# Designing a nanobody against a bacterial HNH endonuclease

The target is a bacterial HNH endonuclease: MEAALQRRVWRRADGRCEYCHLPQAGSQAAFEIDHIVARHHHGRTVPGNLALSCAVCNGYKGPNLTGRDPRSGKITPLFHPRRHKWSYHFRYEGGTRIGRTVIGRTTVGVLRINHP

The starting nanobody, numbered sequentially along its chain, is: QVQLVESGGGVVQPGRSLRLSCAASGSISSFFHIGWYRQAPGKQRELVASIFTKFDITNYADSVKGRFTISRDNSKNTMYLQMNSLKPEDTAVYYCYAQRKPSGSRGRSLVINYWGQGTQVTVSS

Here is the predicted structure of the unmutated complex.
């Protein structure tokens, strides 16, 4: 019954994790549709609250919406795939994702985006 | 045991076309993700085009959009890459690939990746 919503999420994600941009192709695990605001935090199952996520980002994010900026120590929102622009908060340095902003740095740390 | 066999590579002049084929020894409808990667000398392997089979969603690298078309024929267990308006920067080894989930899997499940041997495409004047 959710097929149309699943199709919409997969199509807009363009084959990539919407947190770290890792492609599904060649990955060791199938990506999943993540609730950005978790359901037990009353997050709705609607296009505005859904993102395609790799296993690593999904696992480390869990129900979290914030984290601690490693530079300032302040509590900071995580990157929101529906509200934020990826290129504003992140850049590539080779294959490494670099946080460009307080949100970007916090997200890289909490989601362990560059871990081996 | 699943094997993927590419064909259709070669040497062509810029502006010309090639069609790559990838024949599978098993049903391609059983894979959730199929497509093509390429790797140029000294470069990282990059996605060219793919199909998510459940929803028939195609994806293309920005560098090939409008020029390349991925397709499949389930009855022949074959996928195709039509490459039009070829440029020197398209020179690479092209690999077909497929991914399958184990039966009964959930989101954390490992996938099985299959790769072809690669076929060389050279675009030079």
């Amino acid at each position: 019954m959710e097929a149309a919503l699943q199709r919409r999420v997969w199509r807009r994600a363009d084959g990539r994790c919407e947190y770290c941009h890792l492609p599904q192709a060649g990955s060791q695990a199938a990506f999943e549709i993540d609730h950005i605001v978790a359901r037990h935090h009353h997050g709705r199952t609607v296009p505005g609250n859904l993102a395609l996520s790799c296993a690593v980002c999904n696992g480390y994010k869990g129900p979290n919406l914030t984290g601690r900026d490693p530079r300032s120590g302040k509590i900071t929102p995580l990157f929101h795939p529906r509200r934020h622009k990826w290129s504003y908060h992140f850049r590539y340095e080779g294959g490494t994702r670099i946080g460009r902003t307080v949100i970007g740095r916090t997200t890289v740390g909490v989601l362990r985006i560059n871990h081996p | 045991q699943v094997q993927l066999v590419e064909s259709g590579g070669g040497v062509v002049q810029p502006g010309r076309s090639l069609r790559l084929s990838c024949a599978a020894s098993g049903s391609i409808s059983s894979f959730f993700h199929i497509g093509w990667y390429r790797q140029a000398p000294g470069k990282q392997r990059e996605l060219v085009a793919s199909i998510f089979t459940k929803f028939d969603i195609t994806n293309y690298a920005d560098s090939v959009k409008g020029r390349f078309t991925i397709s499949r024929d389930n009855s022949k267990n074959t996928m195709y890459l039509q490459m039009n308006s070829l440029k020197p920067e398209d020179t690479a080894v092209y690999y077909c690939y497929a991914q399958r989930k184990p039966s009964g899997s959930r989101g954390r499940s490992l996938v099985i990746n299959y790769w072809g041997q690669g076929t060389q495409v050279t675009v030079s004047s």

All structures and binding effects described here are computed predictions, not measurements.

## Hydrophobic contacts in CDR2 and CDR3

When F to Y at position 55 is introduced into the starting binder, our first reference, predicted binding is greatly weakened. F55, in CDR2, rests against A3, Q6 and R7 of a target helix, whereas the tyrosine design has no reliable placement. The added hydroxyl may be hard to accommodate against this helix.

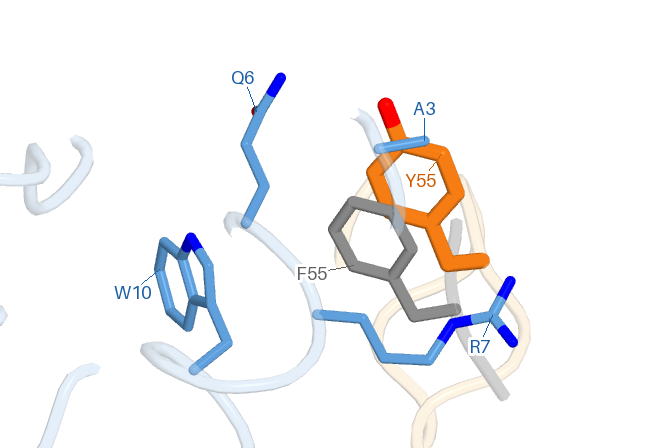
F to Y at position 55 beside target A3, Q6, R7 and W10, with the old side chain gray, the new one orange and target residues blue. Here and below, any dashes link polar atoms that lie close in one sampled model; some don't hold up in repeat predictions, and the text doesn't count them.

V to Q at position 111 appears to impair predicted binding severely. In CDR3, V111 forms a backbone hydrogen bond with target Q28 and lies against target Q28, A29 and A30. With glutamine the binding mode becomes uncertain, suggesting that a longer, polar side chain suits this alanine-rich loop poorly.

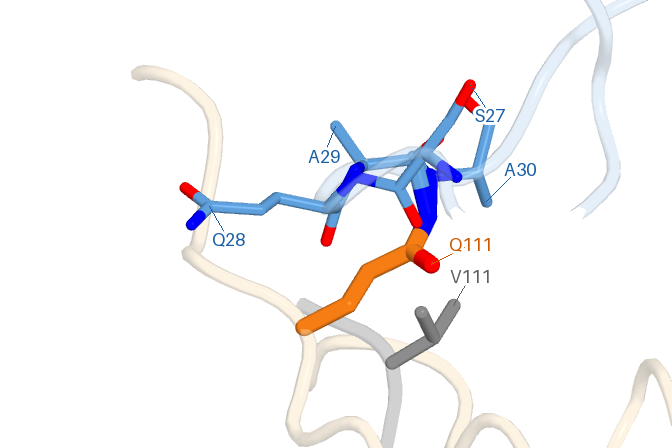
V to Q at position 111, with target S27 through A30.

On this prediction, I to T at position 57 would make binding much weaker. The CDR2 isoleucine touches target R7, W10 and R11, while the threonine design cannot be placed confidently. An indole ring and the aliphatic stems of arginines offer nonpolar surface, which the smaller, more polar threonine probably covers less well.

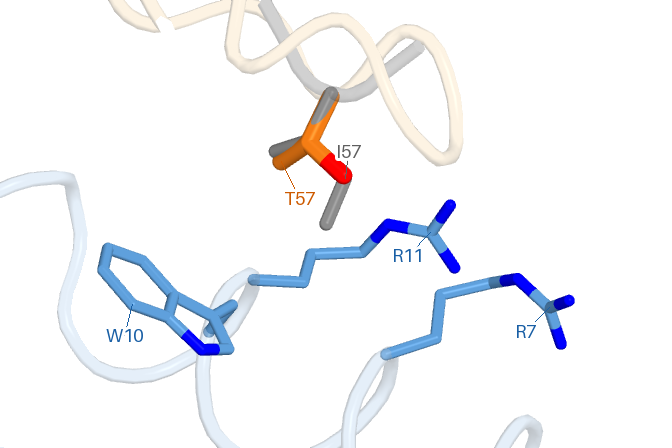
I to T at position 57, overlaid on the reference pose, with target R7, W10 and R11.

## The middle of CDR3

When R to Y at position 108 enters the reference, modelled binding is greatly improved. R108 hydrogen-bonds to target E32 through its own backbone. Tyrosine instead settles against target F31, E32, C54, A55 and N58, and binder K54 gains a hydrogen bond to target Q6. The broad ring plausibly covers surface that flexible arginine leaves unused. This design becomes the reference.

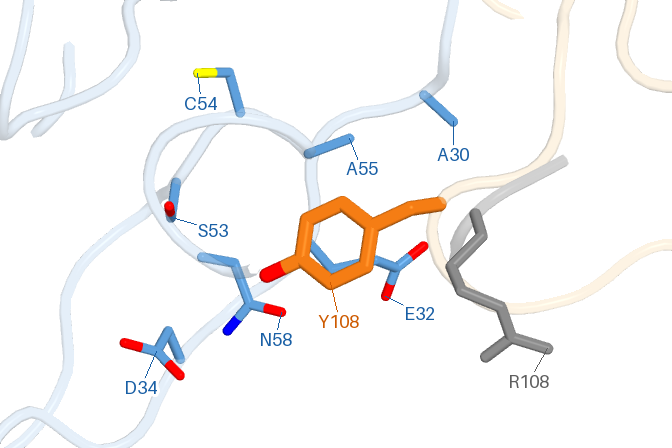
R to Y at position 108, near target E32, C54, A55 and N58.

S to F at position 109 appears to impair computed binding sharply. S109 pairs backbone to backbone with target A30, but no dependable complex emerges with phenylalanine. A bulky ring may obstruct the close approach of the two chains.

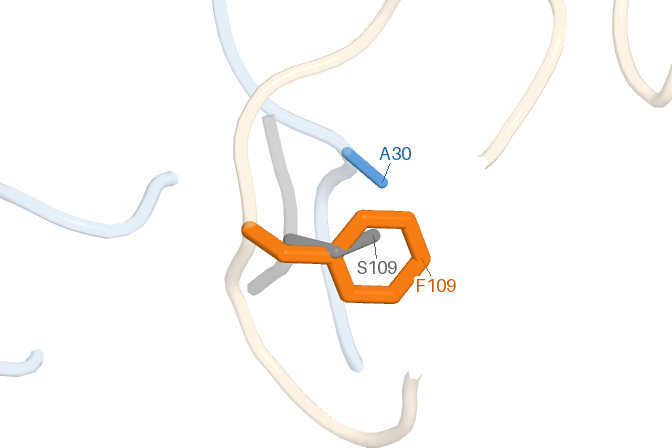
S to F at position 109, with target A30.

## The CDR loops around target W10, D14 and A30

Together, F to W at position 32 and F to P at position 52 would make binding much weaker on this prediction. F32 in CDR1 contacts target Q24 and A30, and F52 in CDR2 contacts target W10. The new design has no trustworthy pose. Tryptophan might crowd its site, or proline might distort the backbone, but their effects cannot be separated.

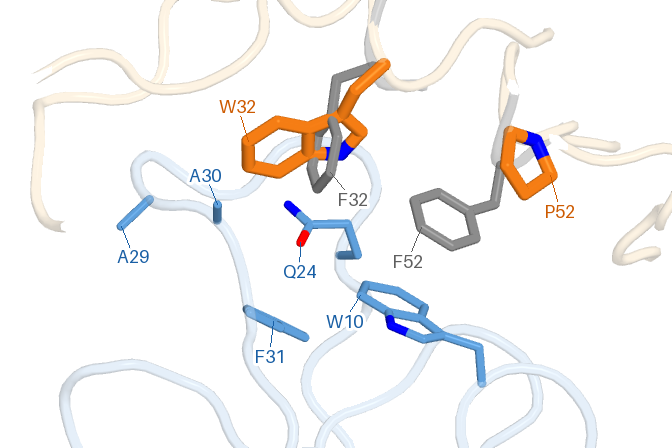
F to W at position 32 and F to P at position 52, overlaid on the reference pose, near target W10, Q24 and A30.

When N to S at position 59 is introduced, predicted binding is improved. The CDR2 asparagine simply rests against target D14. Serine keeps that contact and hydrogen-bonds to both the side chain and backbone of the aspartate, perhaps because its shorter reach positions the hydroxyl well. Binder F32 also gains contact with target W10. This design is the new reference, carrying S59 and Y108.

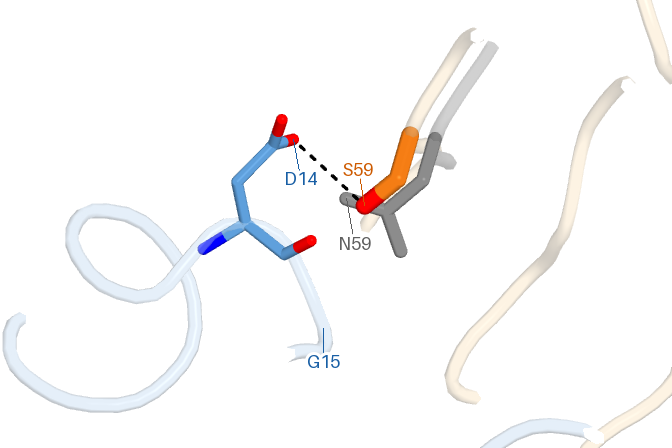
N to S at position 59, with target D14 and G15.

F to H at position 52, combined with Y to D at position 108, appears to impair modelled binding. H52 still meets target W10, but D108 makes no stable contact, and binder K101 loses a salt bridge to target E32. Replacing a ring with a negative charge near that glutamate is a plausible cause, although histidine may contribute.

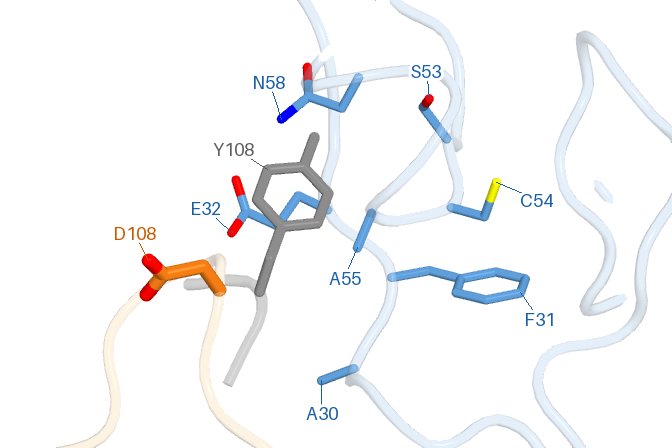
Y to D at position 108, near target F31, E32, C54, A55 and N58.

On this prediction, S to V at position 109 with V to Y at position 111 would make binding much weaker. Both positions keep their backbone hydrogen bonds, and V109 adds packing against target A30. However, Y111 lacks valine's contact with target A29, and binder Q99 loses its bond to the backbone of target Q24. Despite some new contacts elsewhere, the combined bulk may disturb the fit along this loop.

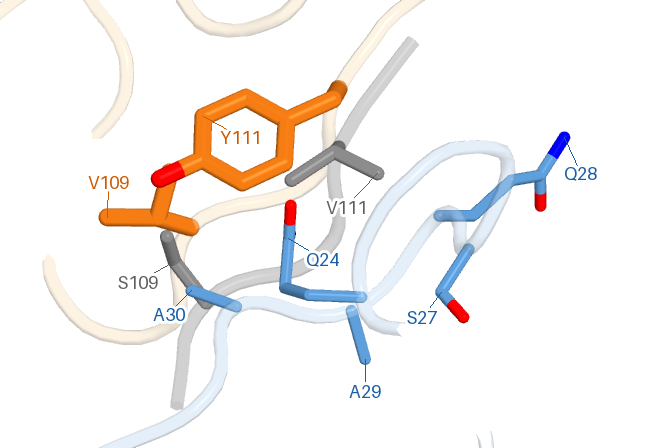
S to V at position 109 and V to Y at position 111, with target Q24 and S27 through A30.

When Y to R at position 108 and S to T at position 109 are introduced together, computed binding is weakened. T109 preserves the backbone bond to target A30, while R108 retains only target A55 among tyrosine's partners. Lost ring packing is the likelier explanation, given the earlier comparison of arginine and tyrosine alone.

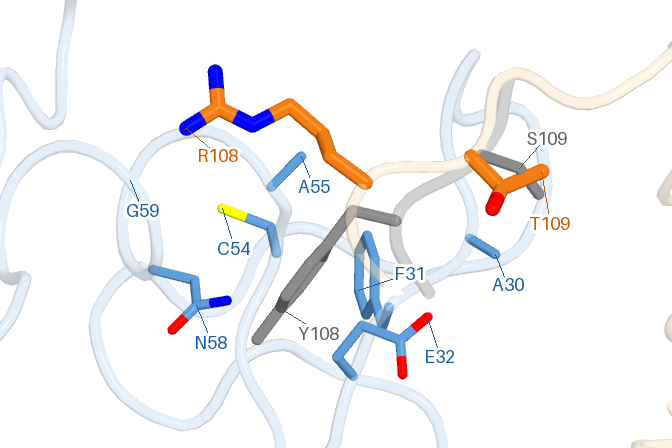
Y to R at position 108 and S to T at position 109, near target A30, E32 and A55.

## The target's first helix and the strand at E32

F to Q at position 55 would, by this prediction, make binding much weaker. A hydrogen bond from the binder backbone to target R7 survives, but packing against target A3, Q6 and R7 disappears. The pose shifts, and framework Y37 loses its bond to the backbone of target A25. Since tyrosine also fares poorly, this site seems to prefer a fully nonpolar ring.

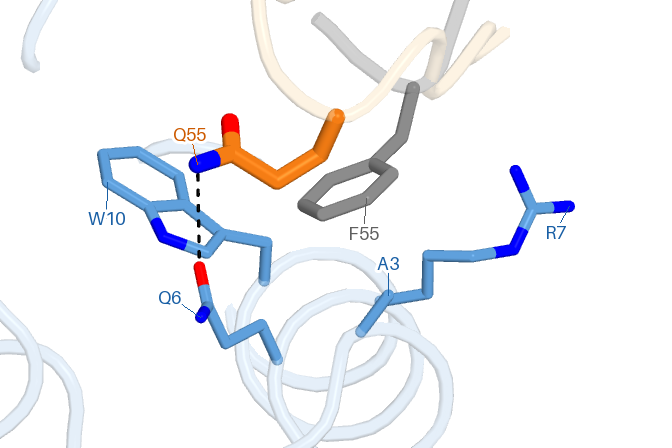
F to Q at position 55, with target A3, Q6, R7 and W10.

G to N at position 107 appears to have essentially no effect on predicted binding. The CDR3 glycine only grazes target A30 and E32. Asparagine leans against that glutamate, and the backbone of binder Y108 gains a bond to it, while binder Q99 loses contact with target A25. The changes may offset each other, and the reference keeps glycine.

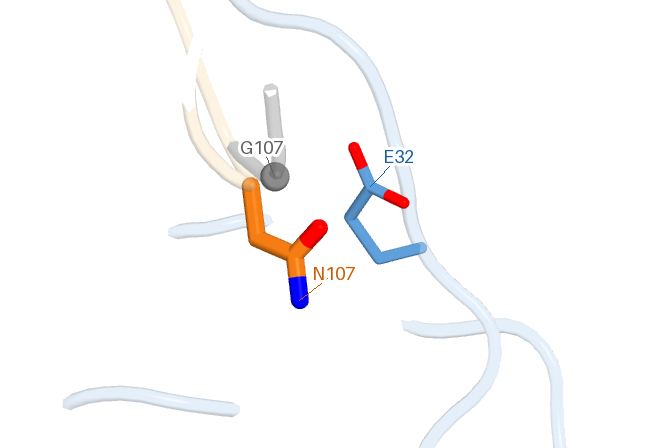
G to N at position 107, with target E32.

When Y to V at position 108 is introduced, modelled binding is weakened. Valine reaches only target A55, giving up target F31, E32, C54 and N58, and the salt bridge from binder K101 is lost. Hydrophobicity alone seems insufficient here without the breadth of a ring.

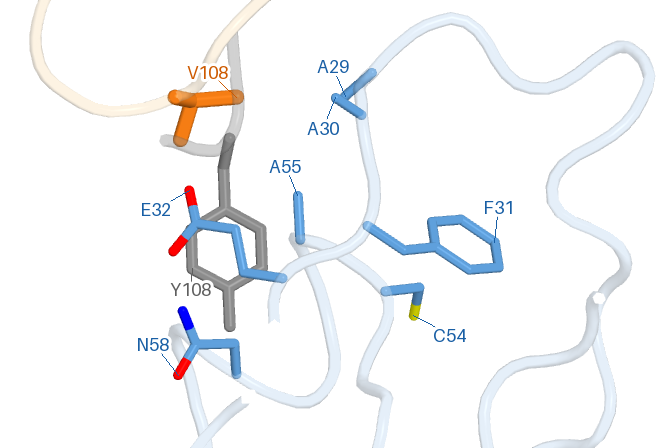
Y to V at position 108, near target F31, E32, C54, A55 and N58.

Y to R at position 108, paired with N to I at position 113, appears to impair predicted binding severely. R108 trades the ring's packing for a salt bridge and a backbone hydrogen bond to target E32. Further along CDR3, I113 touches target G26 and Q28 but cannot reproduce asparagine's hydrogen bond to the backbone of target S27. Both losses may matter.

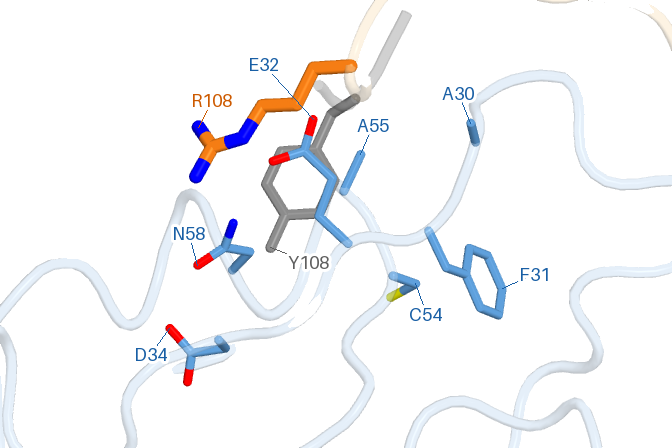
Y to R at position 108, near target F31, E32, D34 and A55.

## CDR2 beside target W10 and D14

On this prediction, F to M at position 52 would make binding about the same. Methionine lies against target W10 as phenylalanine does, and binder H33 and F55 gain contact with that tryptophan. A sizeable nonpolar side chain may be enough here. The reference retains F52.

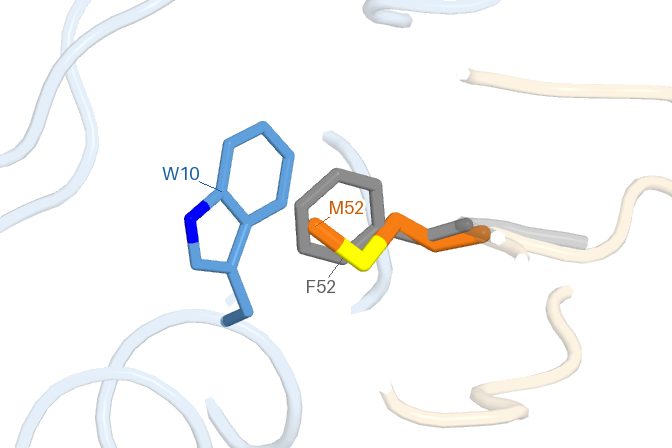
F to M at position 52, with target W10.

When T to R at position 58 is introduced, computed binding is left essentially unchanged. Either residue merely brushes target D14, so the added positive charge finds no salt bridge despite the nearby acid. T58 stays.

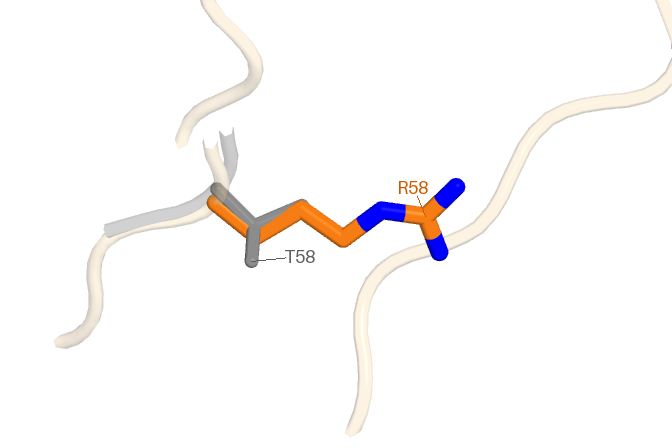
T to R at position 58, with no target residue close enough to draw.

## CDR1 and CDR3 along target Q24 to D34

F to Y at position 32, together with G to R at position 107, appears to improve predicted binding. Y32 loses contact with target W10 but keeps target Q24 and A30, adding a hydrogen bond to the glutamine. Where glycine hardly reaches the target, R107 lies along target E32, hydrogen-bonds to the backbone of target I33 and forms a salt bridge with target D34. Either set of polar contacts could explain the gain. Both substitutions pass into the reference.

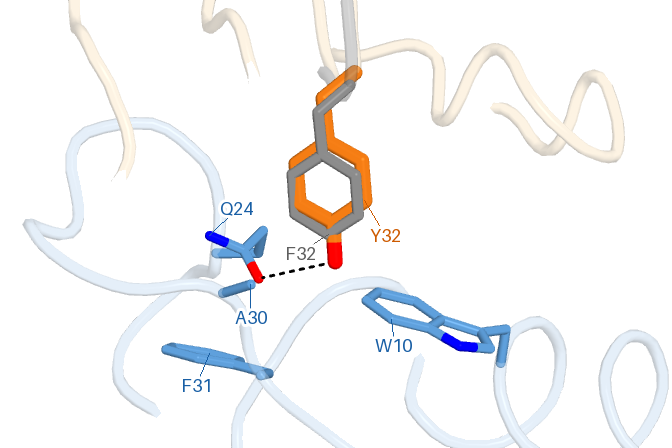
F to Y at position 32, with target W10, Q24, A30 and F31.

On this prediction, V to L at position 111 would make binding weaker. Leucine keeps valine's backbone bond and its packing against target Q28, A29 and A30, so its own contacts do not explain the result. Nearby, binder Q99 and N113 lose bonds to the backbone of target Q24 and S27, respectively. The longer side chain may nudge the loops apart, and V111 is retained.

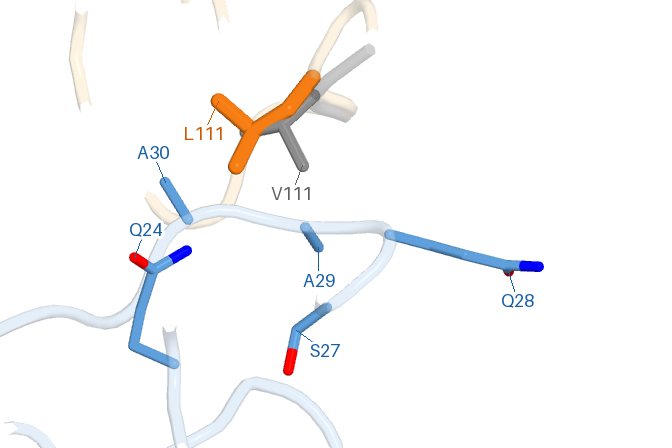
V to L at position 111, with target Q24 and S27 through A30.

## The whole interface

The best design combines F to Y at position 32, N to S at position 59, G to R at position 107 and R to Y at position 108. It has a confidently modelled interface and is predicted to bind much better than the starting nanobody.

Its sequence is: QVQLVESGGGVVQPGRSLRLSCAASGSISSFYHIGWYRQAPGKQRELVASIFTKFDITSYADSVKGRFTISRDNSKNTMYLQMNSLKPEDTAVYYCYAQRKPSGSRRYSLVINYWGQGTQVTVSS

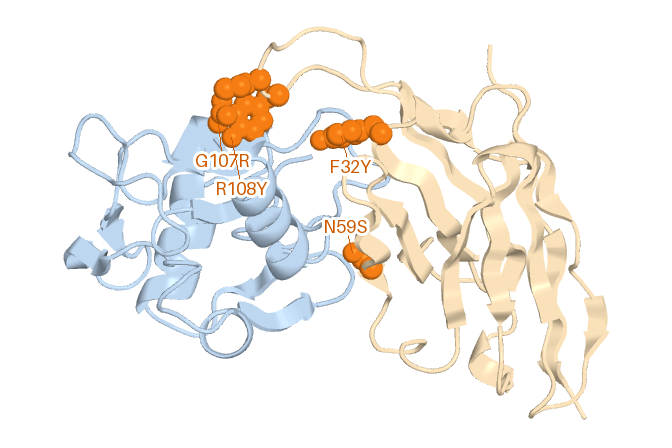
The final complex, with the target pale blue, the binder pale orange and side chains that differ from the start as orange spheres.

Against the target's first helix, the predictions favor nonpolar binder side chains: phenylalanine at 55, isoleucine at 57, and phenylalanine or methionine at 52. Beside target D14, they favor the small hydroxyl of serine at 59.

Along the target loop from Q24 to A30, they favor keeping compact binder residues, S109 and V111, whose backbones pair with the target's, supported by hydrogen bonds from binder Y37, Y97, Q99 and N113. Tyrosine is the preferred residue among those tried at 108, where it spans the target's strand at E32 and helix at A55. Binder Y32 and R107 are favored as a pair, reaching target Q24 and D34.

The predictions argue against added polarity at binder positions 55 and 57, bulky residues at 109, anything larger than valine at 111, and loss of the ring at 108.